# Fitting a nanobody to a DUF3052 protein

This site asks one binder to handle two kinds of chemistry. On a DUF3052 domain-containing protein from Thermaceae, exposed valines and a helix bearing aromatic side chains sit beside a cluster of arginines, so nonpolar surface and positive charge must be accommodated together.

Target: MLTIYPIDKIPLRYGSRALVLNAPAGYLESLQAAAQGVELPRRPTVSEASCDVVEVFVRSEAELRAALPAALAALKPGGQFWIAYPRRLDNEMHRDTAWNVVFKEGLRVVTVVVLDAEWQAIRFRPIGKGKPRAR

Starting nanobody: QVQLVESGGGLVQAGGSLRLSCTASGRTGSILQMAWFRQAPGKEREFLATVLIFEDSTYYMDSVKGRFTISRDKGKNTVYLQMDSLKPEDTAVYYCTANFDYDEDKDYWGQGTQVTVSS

A model of the two together, with the target as the first chain:
Amino acid sequence: MLTIYPIDKIPLRYGSRALVLNAPAGYLESLQAAAQGVELPRRPTVSEASCDVVEVFVRSEAELRAALPAALAALKPGGQFWIAYPRRLDNEMHRDTAWNVVFKEGLRVVTVVVLDAEWQAIRFRPIGKGKPRAR
Amino acid sequence: QVQLVESGGGLVQAGGSLRLSCTASGRTGSILQMAWFRQAPGKEREFLATVLIFEDSTYYMDSVKGRFTISRDKGKNTVYLQMDSLKPEDTAVYYCTANFDYDEDKDYWGQGTQVTVSS
């Protein structure tokens, strides 16, 4: 079965730009079928933080390390950043150190969604400074 | 509606240990991640360690790796920071923070607990 873009969980407005790195077969086609007016650059230039959504599919820590710099460079301020990874517990992304590179970039978890039987995804954003709780 | 309360701070001599705890209360929902930060006088708030609840994954900044251990009580909304081999440079106010599945855009912070490490 092919993995389908979860338009209800990762919505895309008309005119949005979306970058999907390492997309599984049929995924980009399903995104184009579900979302009108979305630009799907093959890759934006690293000097252009223009994507409203960046999604990276990874099966290993090495794939994450390789994709992360370009993914973060493509992301518009305030844009949504997602990392999709296998649900199988024997996959490398379930090791306790697998996410170190993400946390080192100063990102924190926003939410987690199940995409299908094979994939789940985490949305990240920059760690906010927030202020200490007042009484 | 959500409150994070840190405890366990205090005065300790260099080389000593302290264990901090942080409990989330109120309308807490599903916690996604909890973390510890600290802020020394005149410095910016520094991230120290985090636990990713749904993966049970932990991460530590190099400055505390090997000396500090983050853990949690799976039956409660409580995270701990075990601090060993303390140095005067660890003197700071320590803050707990949390993110919840129902409020994607908000970081919740505690009021802080003072840790003072004397020479």

Every structure and binding verdict here is a prediction, with no experiment behind it. Numbering is sequential along each chain rather than following an antibody scheme. Each variant is built on and compared with the incumbent, the best design so far.

## CDR3 and the arginine cluster

Were the binder to take on E104->K and D107->Q, the predicted result would be a large loss of binding. In the starting design, these CDR3 acids form salt bridges, E104 with target R123 and D107 with target R108 and R125. The variant has no reliable pose, plausibly because it removes both negative charges and brings a positive one toward the arginines.

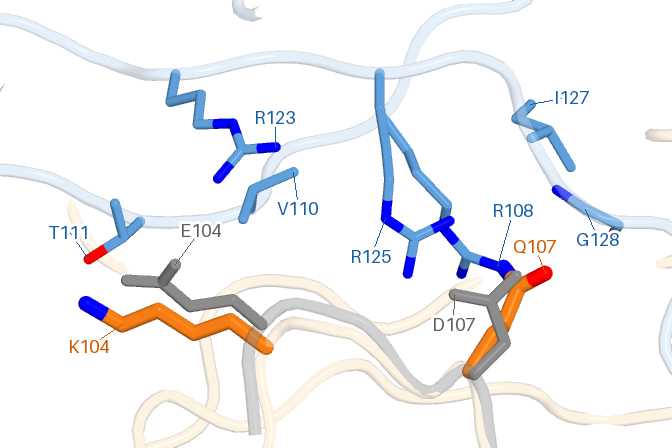
E104->K and D107->Q laid onto the earlier pose near target R108, R123 and R125, with old side chains gray, new ones orange and target residues blue. These views use one predicted model apiece and draw its polar contacts as dashes; the description keeps to bonds found in a majority of the models.

The binder with F54->D and N99->Y is predicted to fall far short of the incumbent. F54 in CDR2 rests on target V109, V112 and I122, while N99 in CDR3 lies against target R108. No dependable pose emerges. A carboxylate should suit that nonpolar patch poorly, though the bulky tyrosine may share the blame.

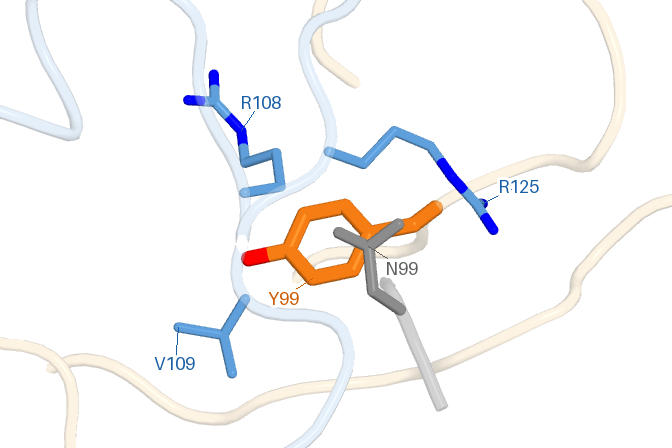
N99->Y beside target R108, V109 and R125.

For S57->G with T97->Y, the predicted affinity class is essentially unaltered. CDR2 position 57 loses its contact with target D96, and CDR3 position 97 trades a hydrogen bond to target R108 for packing against it. Binder Y59 and Y60 gain contacts around target D96, perhaps offsetting the losses. The starting design remains the incumbent.

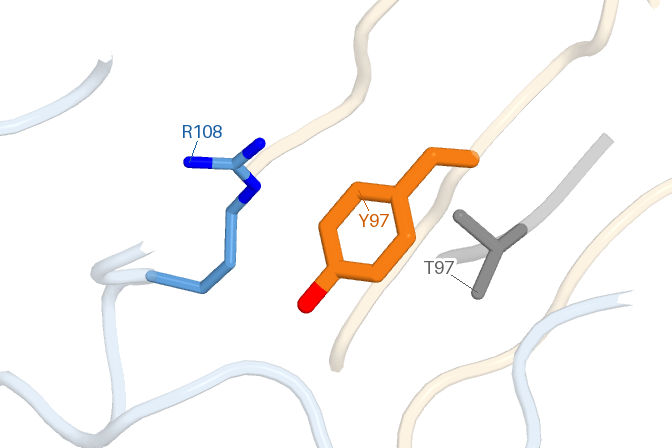
T97->Y next to target R108.

## The strand around target V109

With Q33->W and D101->Y, the modelled association deteriorates sharply. Q33 in CDR1 packs on target V109 and hydrogen-bonds to its backbone, whereas D101 in CDR3 only grazes target T111. The variant finds no convincing placement, and two large rings may be more than this strand can accommodate.

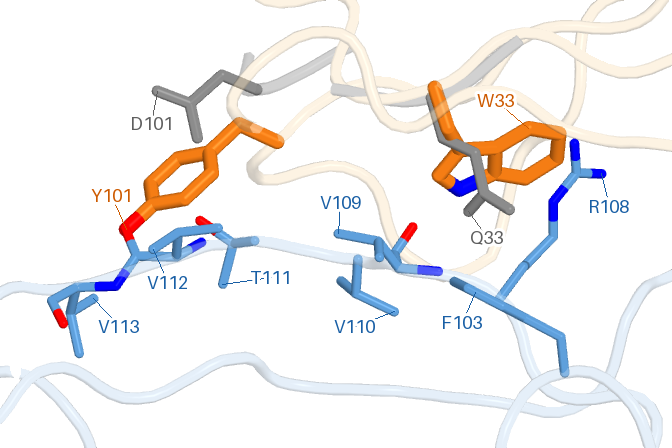
Q33->W and D101->Y laid onto the earlier pose, along target R108 to V113.

Provided Q33->V and L52->Y are present, the binder's hold is expected to loosen greatly. Valine has no side-chain group to replace Q33's hydrogen bond, and tyrosine may crowd the spot where CDR2's L52 meets target W99, F103 and V109. Either could explain the lack of a settled pose.

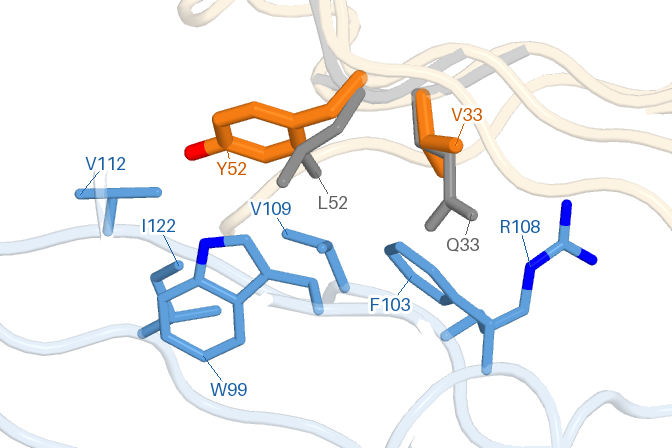
L52->Y and Q33->V laid onto the earlier pose near target W99, F103 and V109.

## From the arginines to the helix

Were the binder to adopt E104->L and D107->E, predicted binding would drop steeply. Leucine cannot form a salt bridge with target R123. Glutamate keeps the charge at 107, but its extra length may disturb aspartate's fit to target R108, R125 and the G128 backbone. No trustworthy pose remains to separate these effects.

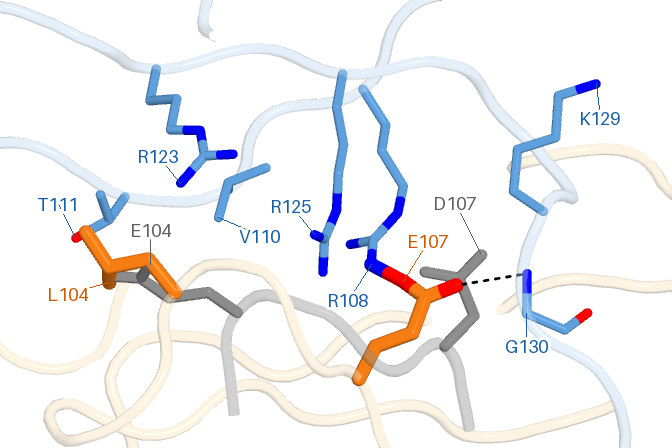
E104->L and D107->E near target R108, R123 and R125.

The binder with Y59->K and N99->Q is predicted to underperform the incumbent. Y59 in CDR2 lies on the target helix at N100, F103 and K104, so lysine removes a ring and brings like charges together. Glutamine lengthens the side chain next to target R108. The pose becomes uncertain, and neither change is tested alone.

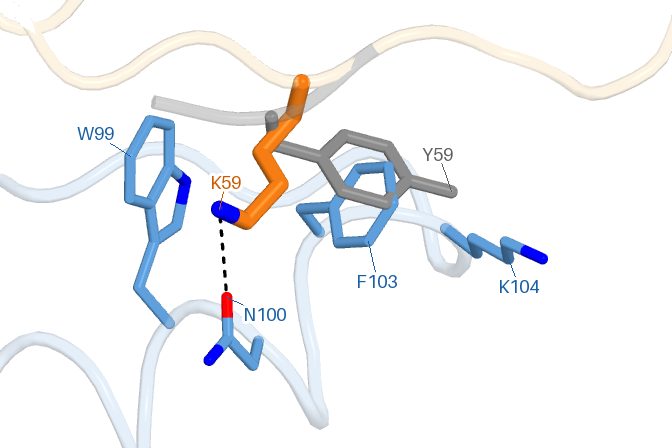
Y59->K facing target W99, N100, F103 and K104.

For F54->M with E104->G, the predicted affinity class is improved. M54 keeps target V112 but lets go of V109 and I122. G104 gives up the salt bridge to target R123 while retaining the backbone hydrogen bond to R125, showing that this acid is dispensable here. Binder E55 and S57 gain packing on target W99, so the benefit may come from CDR2 settling differently. Both changes enter the incumbent.

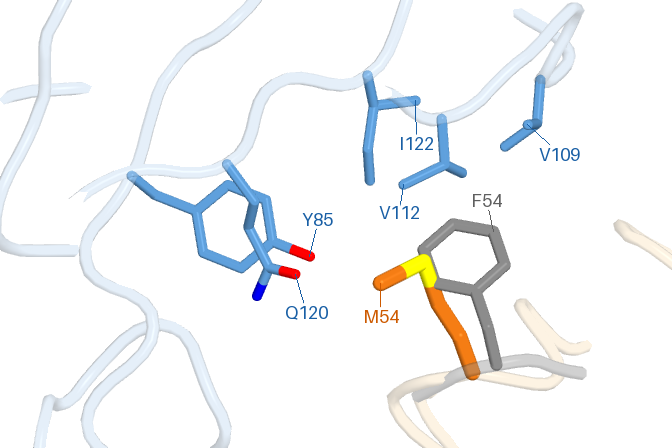
F54->M among target Y85, V109, V112 and I122.

## CDR contacts across the strands

With L32->M and Q33->D, the computed association weakens severely. Both CDR1 residues pack on target V109 in the incumbent, and the variant has no credible pose. Aspartate normally cannot donate a hydrogen bond as glutamine does, and it puts charge beside a valine. Methionine's part is unresolved.

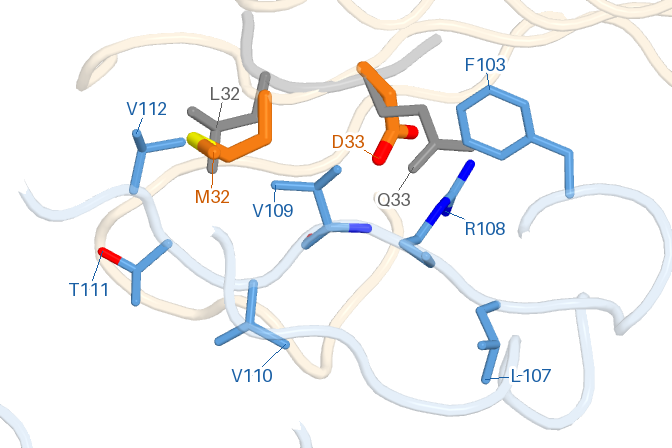
Q33->D and L32->M laid onto the earlier pose, along target L107 to V112.

Provided E55->Q and Y59->F are both made, the predicted hold loosens. E55 in CDR2 hydrogen-bonds to target Y85 and H94, but Q55 merely brushes V112. The binder shifts, placing F59 on target W99, F103 and I122, while binder L32 and Q33 lose their packing on target V109. Even these conservative changes can evidently move the whole interface.

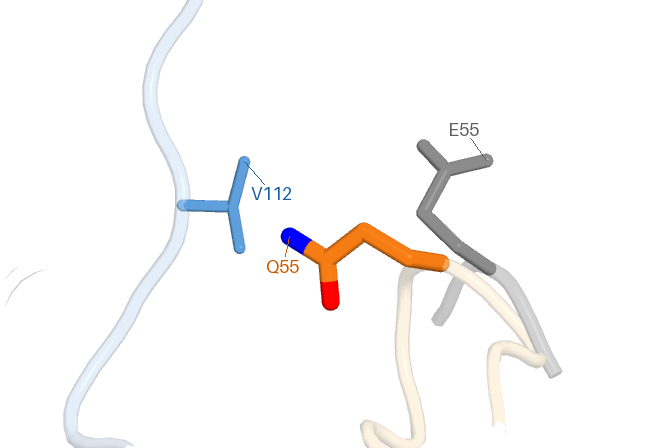
E55->Q near target V112, with the old binder laid onto the new pose.

Were the binder to carry T97->Q and D105->I, a large loss of binding would be expected. In the incumbent's CDR3, T97 hydrogen-bonds to target R108 and D105 forms salt bridges with target R123 and R125. The variant cannot be placed with confidence. Since position 97 tolerated tyrosine earlier, the lost acid is the likelier cause.

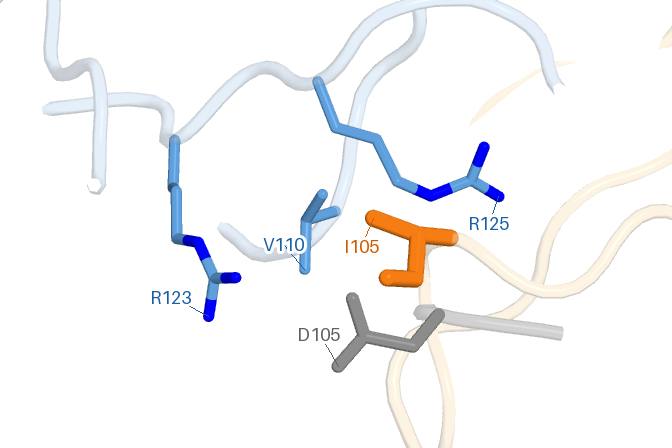
D105->I laid onto the earlier pose beside target V110, R123 and R125.

The binder with L32->F and L52->I is predicted to trail the incumbent by a wide margin. Both leucines touch target V109, and L52 also reaches target W99 and F103. The replacements remain hydrophobic, yet no firm pose results, suggesting that shape matters at one or both positions.

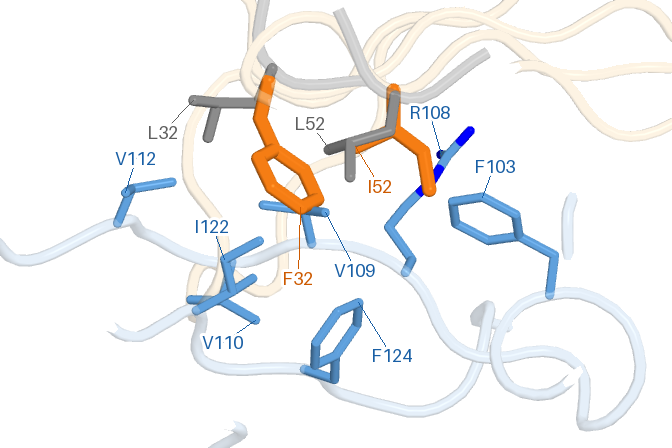
L52->I and L32->F laid onto the earlier pose near target F103, V109, V110 and I122.

## The CDR loops around target V110 and V112

For N99->I with G104->P, the predicted affinity class is greatly improved. Position 99 exchanges a hydrogen bond to the target V109 backbone for packing on R108 and V110; isoleucine suits both the valine and the arginine's nonpolar stem. P104 keeps the backbone bond to target R125 and may stiffen CDR3. The pose shifts, bringing framework F37 onto target I127 and F47 onto target F103. The pair shares the credit and is carried forward.

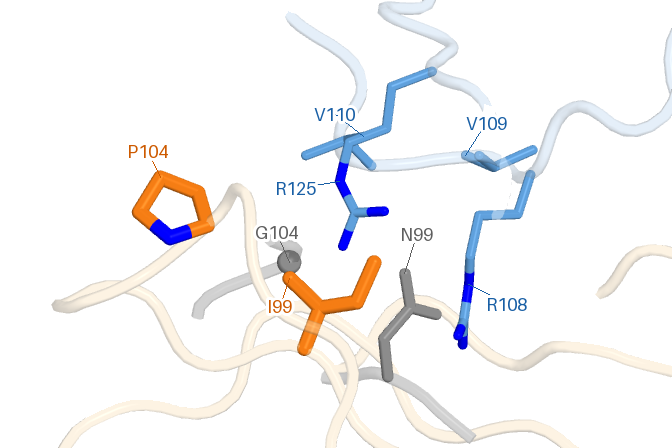
N99->I and G104->P beside target R108, V109, V110 and R125.

With M54->F and E55->L, the modelled association deteriorates badly. In the shifted incumbent, M54 has no consistent target contact and E55 only skims target T111 and V112. Such sparse contacts do not explain why the variant lacks a reliable pose.

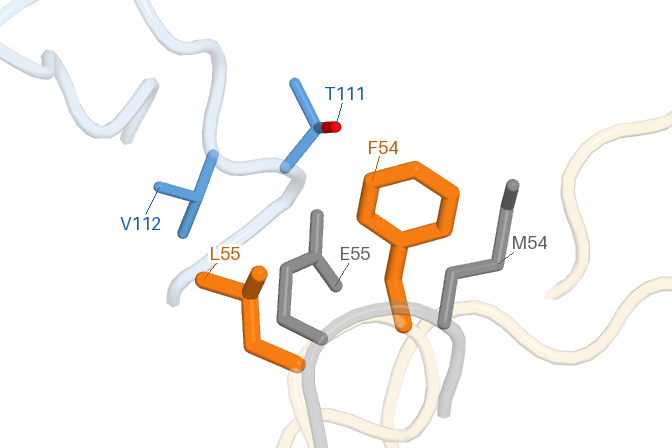
E55->L and M54->F near target T111 and V112.

Provided I99->T and P104->E are introduced, the hold is predicted to loosen markedly. T99 hydrogen-bonds to target R108 in place of isoleucine's packing, and E104 restores the salt bridge to target R123. Elsewhere, binder Q33 loses its bond to target R108, and binder S57 and T58 lose theirs to target H94. The new polar contacts apparently cannot replace what isoleucine and proline provide together.

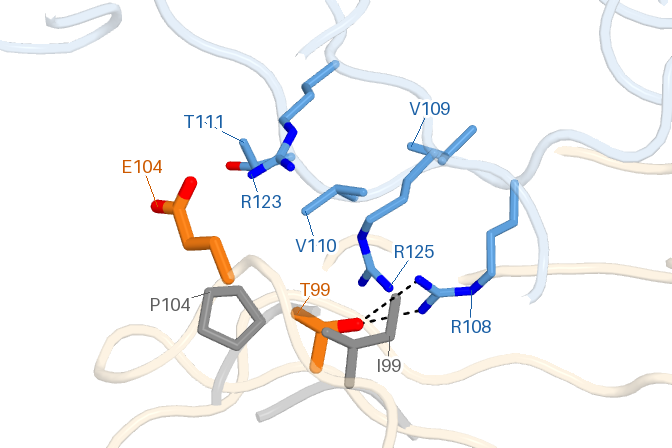
I99->T and P104->E near target R108, V110, R123 and R125.

Were the binder to take on Q33->T and E55->L, predicted binding would improve. T33 drops the hydrogen bond to target R108 but keeps the one to the V109 backbone and packs on V109 and V110, combining a hydroxyl with a small nonpolar surface. L55 settles on target V112, and binder L32 and L52 gain packing on target T111, although contacts with target H94 are lost. E55->L fared poorly alongside M54->F, so either that phenylalanine was the problem or leucine needs T33. Both changes are kept.

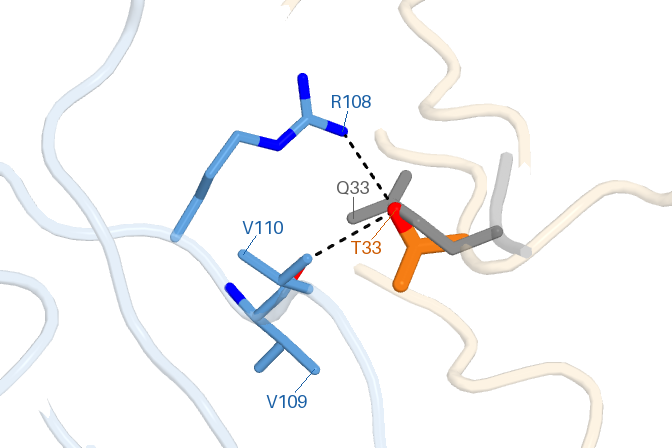
Q33->T against target R108, V109 and V110.

## What the target wants

The best design carries Q33->T, F54->M, E55->L, N99->I and E104->P. It has a confidently modelled interface and is predicted to bind far better than the start.

Final nanobody: QVQLVESGGGLVQAGGSLRLSCTASGRTGSILTMAWFRQAPGKEREFLATVLIMLDSTYYMDSVKGRFTISRDKGKNTVYLQMDSLKPEDTAVYYCTAIFDYDPDKDYWGQGTQVTVSS

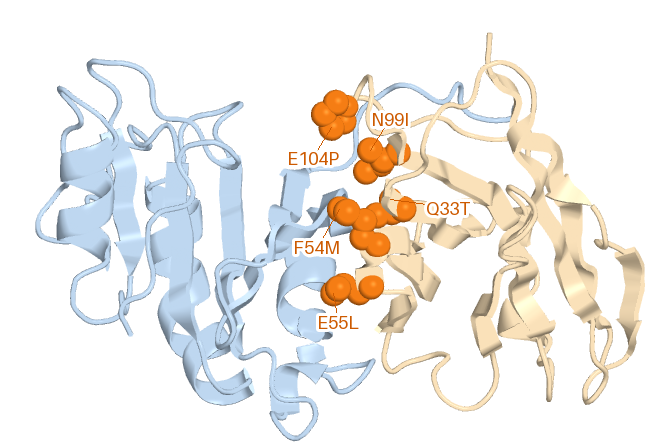
The final complex, with the target pale blue, the binder pale orange and side chains that differ from the start as orange spheres.

The predictions favor aliphatic cover over target V109 to V112, supplied by binder L32, L52, M54, L55 and I99. Position 33 does best with threonine, which packs there while hydrogen-bonding to the strand's backbone. At the target helix, the favored design keeps aromatic F47 and Y59 against target F103, with framework residues reaching target D96 and N100. Binder F37 and W109 cover target I127.

At the arginines, the predictions favor keeping binder D105 for target R123 and binder D107 for target R108 and R125. Position 104 bonds through its backbone and does best as proline, in company with I99.

The models argue against removing or lengthening those aspartates, placing charge at 33 or 54, replacing L32, L52 or Y59, and adding large rings along the valine-bearing strand. Because every change came paired with another, these preferences are firmer for the combinations than for any single residue.